The target is a bacterial AraC/XylS-type helix-turn-helix domain: MSEHLEISPRALQRRLADQDTSYQELLDETRREVAEQLLRQDGVSIAGAAYLLGYSEVSAFHRAFKRWTGLTPGRFRRVSSRSA

The starting binder is a nanobody: QVQLQESGGGLVQAGGSLRLSCAASGHTLIVYSVGWFRQAPGKEREFVGAIRPFPPSTSYADSVKDRFTISRDNAKNTVYLEMNNLKPEDTAVYYCAAGLGVNGGVGVEGPYLYWGQGTQVTVSS

This is the structural model for those sequences.
């Protein structure tokens, strides 16, 4: 007598969603690190940084960056660039 | 922060094969899309193909689609370009580049944040 193990469609979707969630978390962490580096550099616009980091909308980048650091990209640049 | 180094270029006869490597240091490539580009003397740099990290997918320029294959080995932090049935017009310096894309990944032209220094491929007739 043998039993067959089948993975349900719902269980398969959960595994894929878990991988997607882990990927998104690592991507966001990497984006935060690179964003801070870009914003410390002269010659990179806020919109340019958002584009280089793979954001389709500058507003999404603004929200993400403020969530990560507590500052808007513009304020972060002023505080960190020593151009003041 | 990511440093990329291409290797595996050289001289090969038409119809031959080569495999290029793009090895990364400084950070894992696991979240990066990696693109391959080439530039022949006197010509503009052109897109060859790219591999996206999640969901994994590849895309290729029409001129190489049935001859070139891109693969990724995350454990070695390396992306490969396998080139088969090489032609003299494939002669160029080949560059790899890494970028962070949004849903659907990095487009054909970018954006790419980090670039390798290039490896020469020469295909003789």
């Amino acid at each position: 007598m043998s039993e067959h193990l089948e993975i349900s469609p719902r269980a398969l979707q959960r595994r894929l969603a878990d991988q997607d969630t882990s990927y998104q978390e690592l991507l966001d962490e990497t984006r935060r690190e690179v964003a801070e580096q870009l914003l410390r550099q002269d010659g990179v616009s806020i919109a340019g940084a958002a584009y280089l980091l793979g954001y389709s909308e500058v507003s999404a980048f603004h929200r993400a960056f403020k969530r990560w650091t507590g500052l808007t990209p513009g304020r972060f640049r002023r505080v960190s660039s020593r151009s003041a | 922060q990511v440093q990329l180094q291409e290797s595996g270029g050289g001289l090969v006869q038409a119809g031959g094969s080569l495999r290029l490597s793009c090895a990364a240091s400084g950070h894992t490539l696991i979240v990066y899309s990696v693109g391959w580009f080439r530039q022949a003397p006197g010509k503009e740099r052109e897109f060859v193909g790219a591999i996206r990290p999640f969901p994994p997918s590849t895309s290729y320029a029409d001129s190489v689609k049935d001859r070139f294959t891109i693969s990724r080995d995350n454990a070695k932090n390396t992306v490969y370009l396998e080139m088969n049935n090489l032609k003299p017009e494939d002669t160029a310096v080949y560059y790899c580049a890494a970028g962070l894309g949004v849903n659907g990944g990095v487009g054909v032209e970018g954006p790419y944040l980090y670039w390798g220094q290039g490896t020469q491929v020469t295909v003789s007739s």

Numbering runs sequentially along each chain, with no antibody scheme. The site is mostly helical and largely nonpolar. The binder's CDR1 lies along target Y23, L26, L27 and T30. CDR2 covers one end, at target Q19, D20 and Y23, while CDR3 extends from target L27 and R31 to V34, Y51 and L52.

Nothing here is measured: the structures are computed, and each binding change reflects a prediction's assessment of the interface. Every mutant is made from, and compared with, the best design so far, called the template.

## Mutant 1

F54I in CDR2 with P111L in CDR3 is expected to reduce affinity sharply. In the template, binder F54 rests against target Q19, D20 and Y23, and binder P111 against target Y51 and L52. The mutant has no reliable pose. Both replacements are hydrophobic, so the trouble may be shape: one removes a flat ring, the other a backbone constraint.

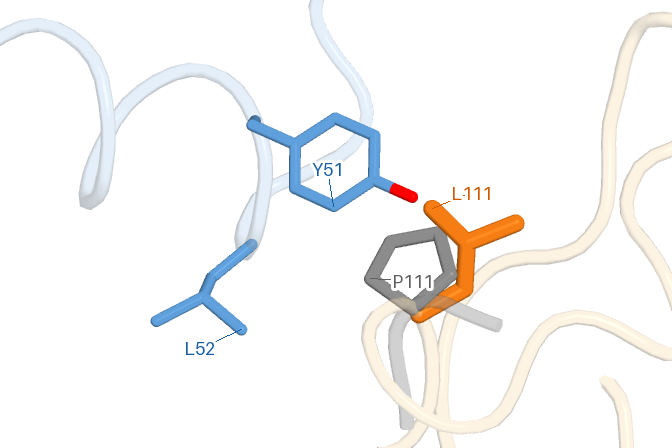
P111L beside target Y51 and L52, overlaid on the template's pose, with the old side chain gray, the new one orange and target residues blue. Here and below, any dashes link polar atoms that lie close in one sampled model; the text follows the consensus of the predictions, so the two can differ.

## Mutant 2

The CDR3 pair L113I and Y114N is predicted to be harmless, and the template stays. Binder I113 keeps the leucine's contact with target L52 but loses V34. Binder Y114 only grazes target V34 and Q37, and asparagine makes no lasting contact. These small losses seem tolerable in this template.

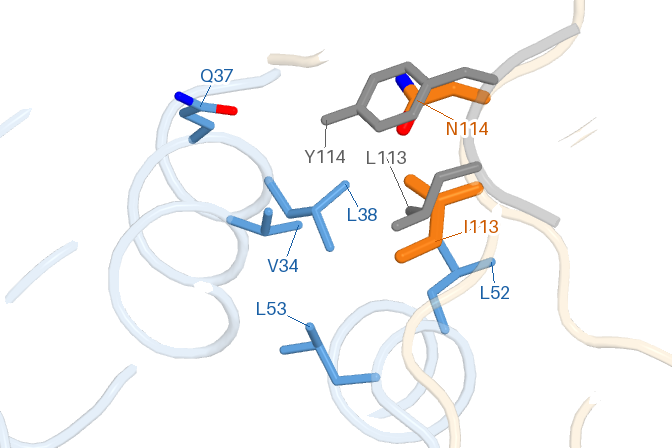
L113I and Y114N with target V34, Q37, L38, L52 and L53.

## Mutant 3

Combining Y32R in CDR1 with G101A and L113F in CDR3 is predicted to be very harmful. No dependable pose emerges. Arginine puts a charge where binder Y32 lies on target T30, and phenylalanine adds bulk where binder L113 meets target V34 and L52. Either could matter, as could the methyl added at binder G101, which skims target R31 and G54.

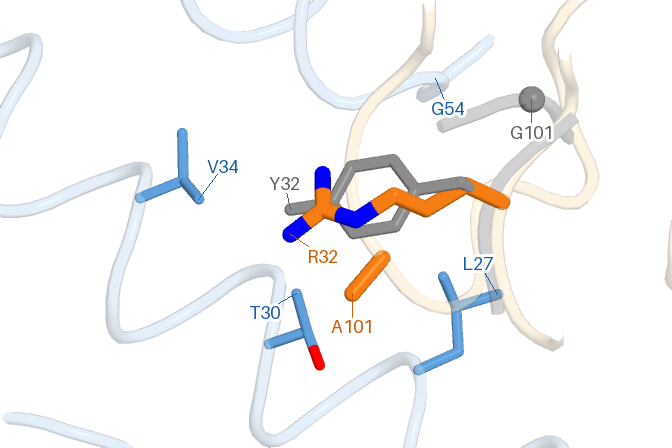
G101A and Y32R on the template's pose, with target L27, T30, V34 and G54.

## Mutant 4

P53Y and F54Y, both in CDR2, are expected to leave affinity about the same. Both tyrosines retain the old packing and add hydrogen bonds, binder Y53 to target Q19 and binder Y54 to target D20. Binder H27 also gains one to target T30. However, binder V31 loses its packing on target Y23, and binder L113 on target V34. Gains and losses may cancel, and the template is kept.

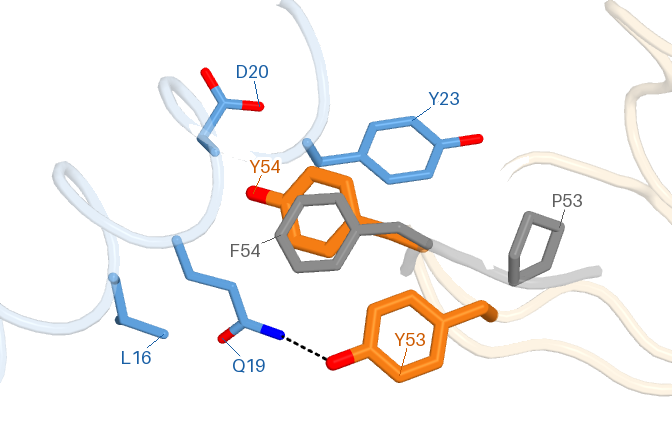
F54Y and P53Y with target L16, Q19, D20 and Y23.

## Mutant 5

With V31L, P53R and G101F, one in each CDR, affinity is expected to fall steeply. Binder V31 sits among target Y23, L26, L27 and T30, and its backbone hydrogen-bonds to Y23, which binder P53 also touches. A longer leucine may not fit there, but without a credible pose its effect cannot be separated from the other two.

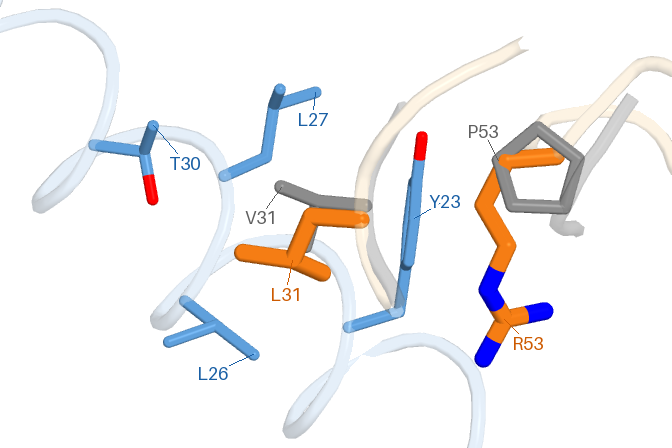
V31L and P53R on the template's pose, with target Y23, L26, L27 and T30.

## Mutant 6

L100P and G101R in CDR3 are predicted to be harmful. The nanobody docks differently: binder position 100 leaves target L27, T30 and R31 for L12, Y23 and L26, while binder R101 forms a salt bridge with target E33. That charge pair apparently does not make up for the original fit.

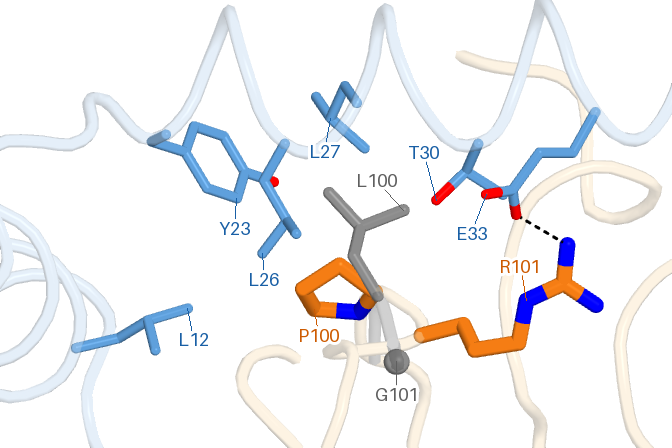
L100P and G101R with target L12, Y23, L26, L27, T30 and E33, the old binder overlaid on the new pose.

## Mutant 7

Y32M in CDR1, together with L100E and L113Y in CDR3, is expected to reduce affinity greatly. The pose becomes uncertain. Binder L100 lies against target L27, T30 and R31, and although glutamate might pair with the arginine, it would bring charge onto a partly nonpolar patch. The mutant also removes the ring over target T30 and enlarges the side chain facing target V34 and L52.

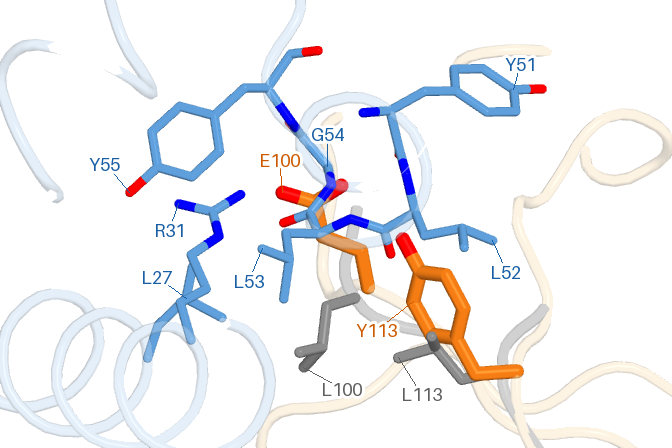
L100E and L113Y on the template's pose, with target L27, R31 and Y51 through Y55.

## Mutant 8

The prediction for V31T in CDR1 with G101K in CDR3 is a large loss of affinity. No convincing pose is found. Threonine matches valine in shape but brings a hydroxyl toward target L26 and L27, and lysine adds positive charge near target R31. Either is a plausible cause.

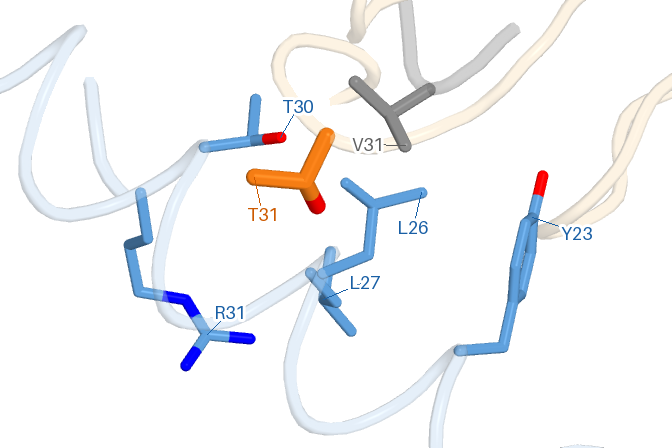
V31T with target Y23, L26, L27, T30 and R31.

## Mutant 9

I30L, F54D and L100P, spread over the three CDRs, are predicted to be strongly harmful. Binder I30 normally contacts target L26, and leucine is a modest change. More suspect are the aspartate, which would face the like charge of target D20, and the proline, which shortens the side chain on target L27, T30 and R31. With no settled pose, these remain inferences.

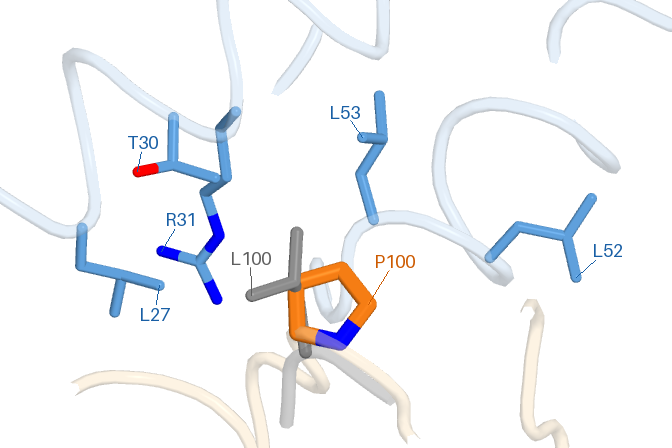
L100P on the template's pose, with target L27, T30, R31, L52 and L53.

## Mutant 10

Affinity is expected to drop markedly with H27F in CDR1 plus G101Y and L113S in CDR3. Binder H27 and G101 only brush the target, at T30 and E33 and at R31 and G54 respectively. Serine, meanwhile, removes most of the nonpolar surface that binder L113 offers target V34 and L52. That is a reasonable suspect, though no trustworthy pose confirms it.

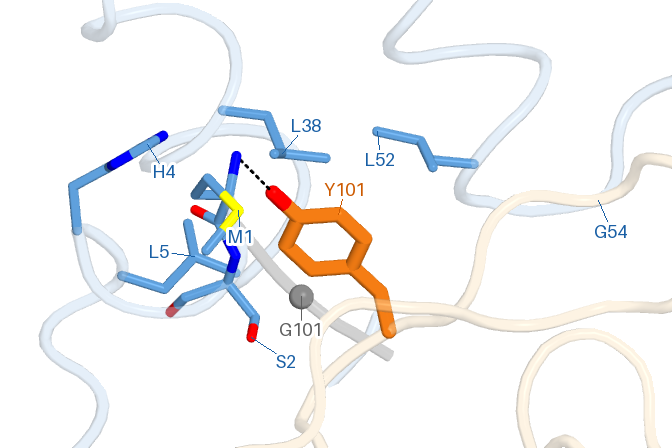
G101Y with target M1, S2, H4, L5, L38, L52 and G54.

## Mutant 11

Y32F in CDR1 with G101F in CDR3 is expected to enhance affinity, and this becomes the template. Binder F32 sits on target T30 as the tyrosine did, so the hydroxyl seems dispensable. Binder F101 only grazes target G54, and binder L113 loses its contact with target V34. The contacts do not explain the gain. G101F also appeared in mutant 5, so it is evidently not harmful in every setting.

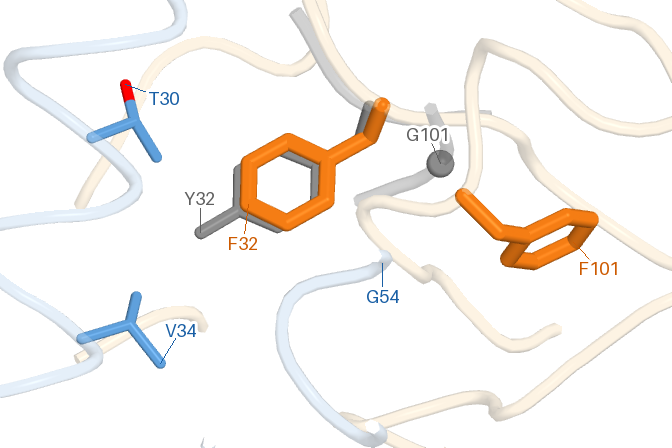
Y32F and G101F with target T30, V34 and G54.

## Mutant 12

Three CDR3 replacements, V102R, P111I and Y114L, are predicted to be severely harmful. The nanobody has no well-defined placement. Binder V102 lies at the edge of target L27 and R31, where arginine could meet repulsion. Isoleucine removes the proline ring from target Y51 and L52, while binder Y114 has only slight contact with target V34 and Q37 to lose.

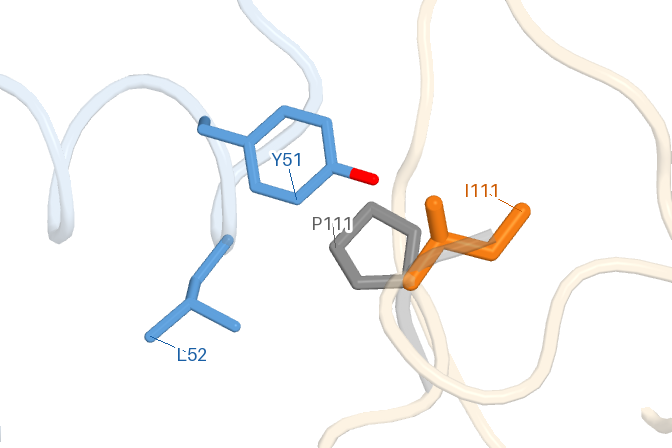
P111I on the template's pose, with target Y51 and L52.

## Mutant 13

F54L in CDR2, with F101M and P111I in CDR3, is expected to reduce affinity. Binder L54 still touches target Y23, and binder M101 remains marginal, near target L52 and G54. Binder I111 holds target Y51 but loses L52. Although binder L113 regains target V34, binder P53 leaves target Y23 and the backbone of binder L100 loses a hydrogen bond to target R31. The new aliphatic side chains seem to offer little in return.

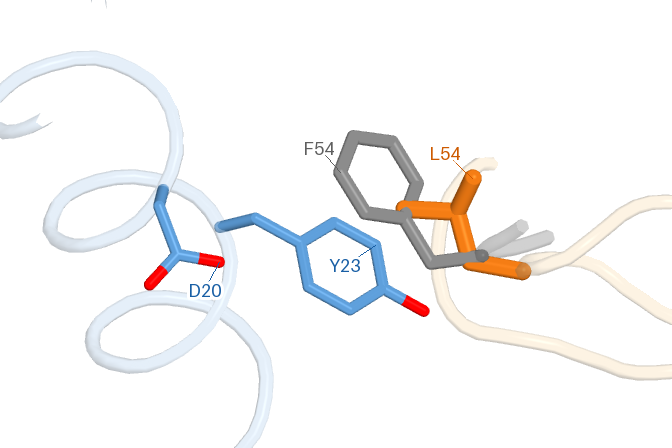
F54L with target D20 and Y23.

## Mutant 14

F54R in CDR2, with F101G and P111N in CDR3, is predicted to be helpful, and all three are carried forward. Binder R54 keeps the packing on target Y23 and adds a salt bridge to target D20, suiting a spot where an aromatic ring adjoins an acid. The restored binder G101 makes a backbone-to-backbone hydrogen bond with target L52, which binder N111 only grazes.

Binder T28, I30 and L113 gain packing on target L26, Y23 and L38 respectively. The P53 and L100 contacts lost in mutant 13 go here too, so neither appears essential. No single replacement can take the credit.

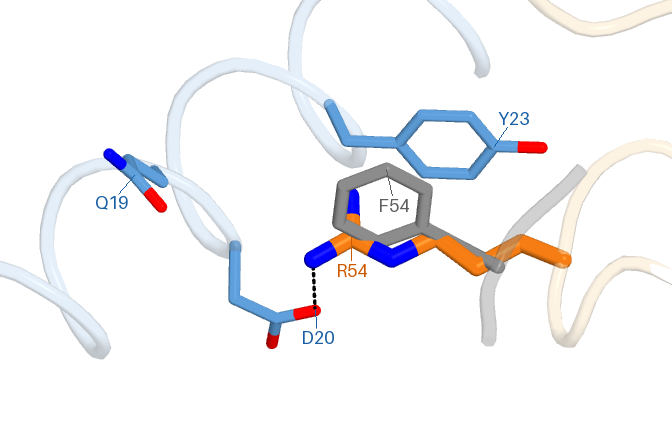
F54R with target Q19, D20 and Y23.

## Mutant 15

F32H in CDR1 and Y114V in CDR3 are expected to reduce affinity substantially. No reliable pose remains. Histidine offers target T30 a smaller, more polar ring. In this template binder Y114 hydrogen-bonds to target Q37, which valine's side chain cannot do, so the position may matter more than it did in mutant 2.

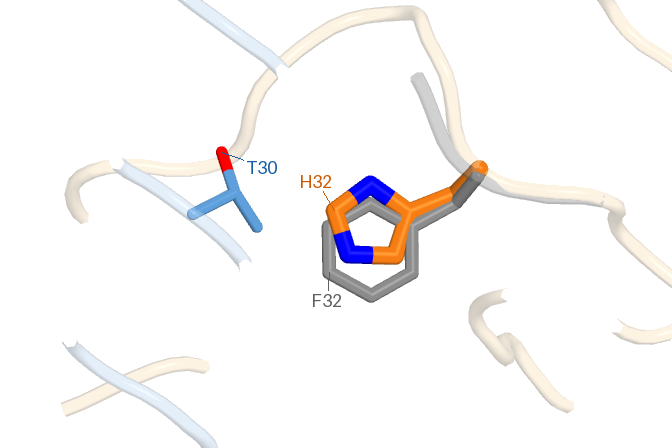
F32H on the template's pose, with target T30.

## Mutant 16

T28N in CDR1 with P53L in CDR2 is predicted to be highly harmful. The docking is again uncertain. Asparagine lacks the methyl group that binder T28 can offer target L26. Binder P53 now scarcely reaches target Y23, so any effect there may involve loop shape, although tyrosine was tolerated in mutant 4.

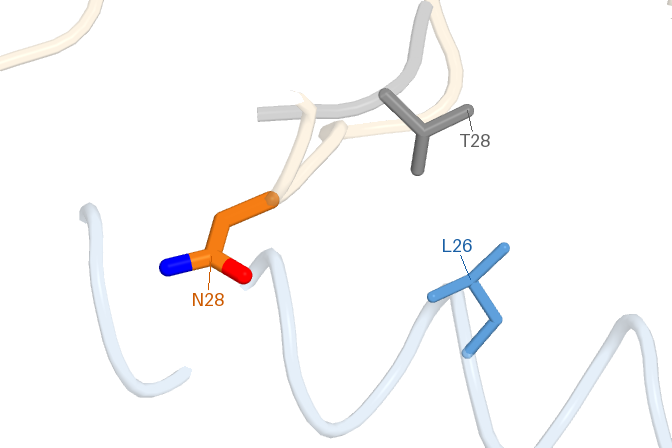
T28N on the template's pose, with target L26.

## Mutant 17

R54K in CDR2, with L100F and L113P in CDR3, is expected to reduce affinity heavily. Binder K54 preserves both the salt bridge to target D20 and the packing on Y23. Binder F100 adds target L27 and R31 to the leucine's T30, V34 and L53. Binder V102, N111 and Y114 also gain contacts, with target G54, Y51 and V34 respectively.

However, binder P113 keeps only target L52, giving up V34 and L38, and binder G101 loses its backbone bond to target L52. These losses may outweigh all the additions.

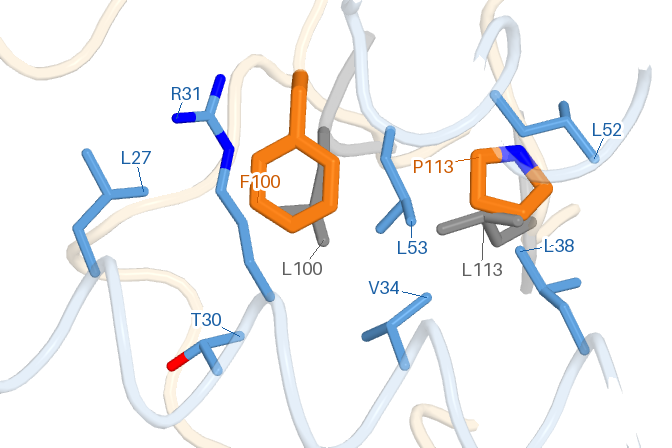
L100F and L113P with target L27, T30, R31, V34, L38, L52 and L53.

## The final design

Mutant 14 is the best overall, differing from the start by Y32F, F54R and P111N. Its modelled interface is confident, and its predicted affinity is far better than the starting design's.

Its sequence is: QVQLQESGGGLVQAGGSLRLSCAASGHTLIVFSVGWFRQAPGKEREFVGAIRPRPPSTSYADSVKDRFTISRDNAKNTVYLEMNNLKPEDTAVYYCAAGLGVNGGVGVEGNYLYWGQGTQVTVSS

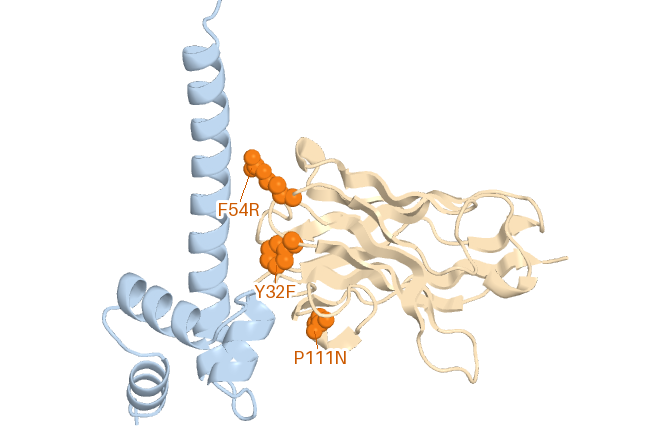
The final complex, with the target pale blue, the binder pale orange and the side chains that differ from the start as orange spheres.

## What the target wants

The predictions favor a nonpolar center with polar contacts at its edges. In CDR1, binder T28, I30, V31 and F32 cover target Y23, L26, L27 and T30, with a compact valine at 31 and phenylalanine or tyrosine at 32. In CDR3, they favor leucine at 100, against target T30, V34 and L53, and at 113, against target V34, L38 and L52, where isoleucine is also tolerated.

Around that center, the favored design pairs binder R54 with target D20 and Y23. It also hydrogen-bonds binder H27 to target E33, binder Y114 to target Q37, and the backbone of binder G101 to that of target L52.

The predictions disfavor mutants with an acidic or aliphatic residue at binder position 54, leucine or isoleucine at 111, any tested replacement of V31 or L100, or an aromatic residue, serine or proline at 113. Since every mutant combines replacements, these are leanings rather than isolated effects. A new salt bridge or hydrogen bond does not by itself ensure higher predicted affinity, especially when central packing is lost.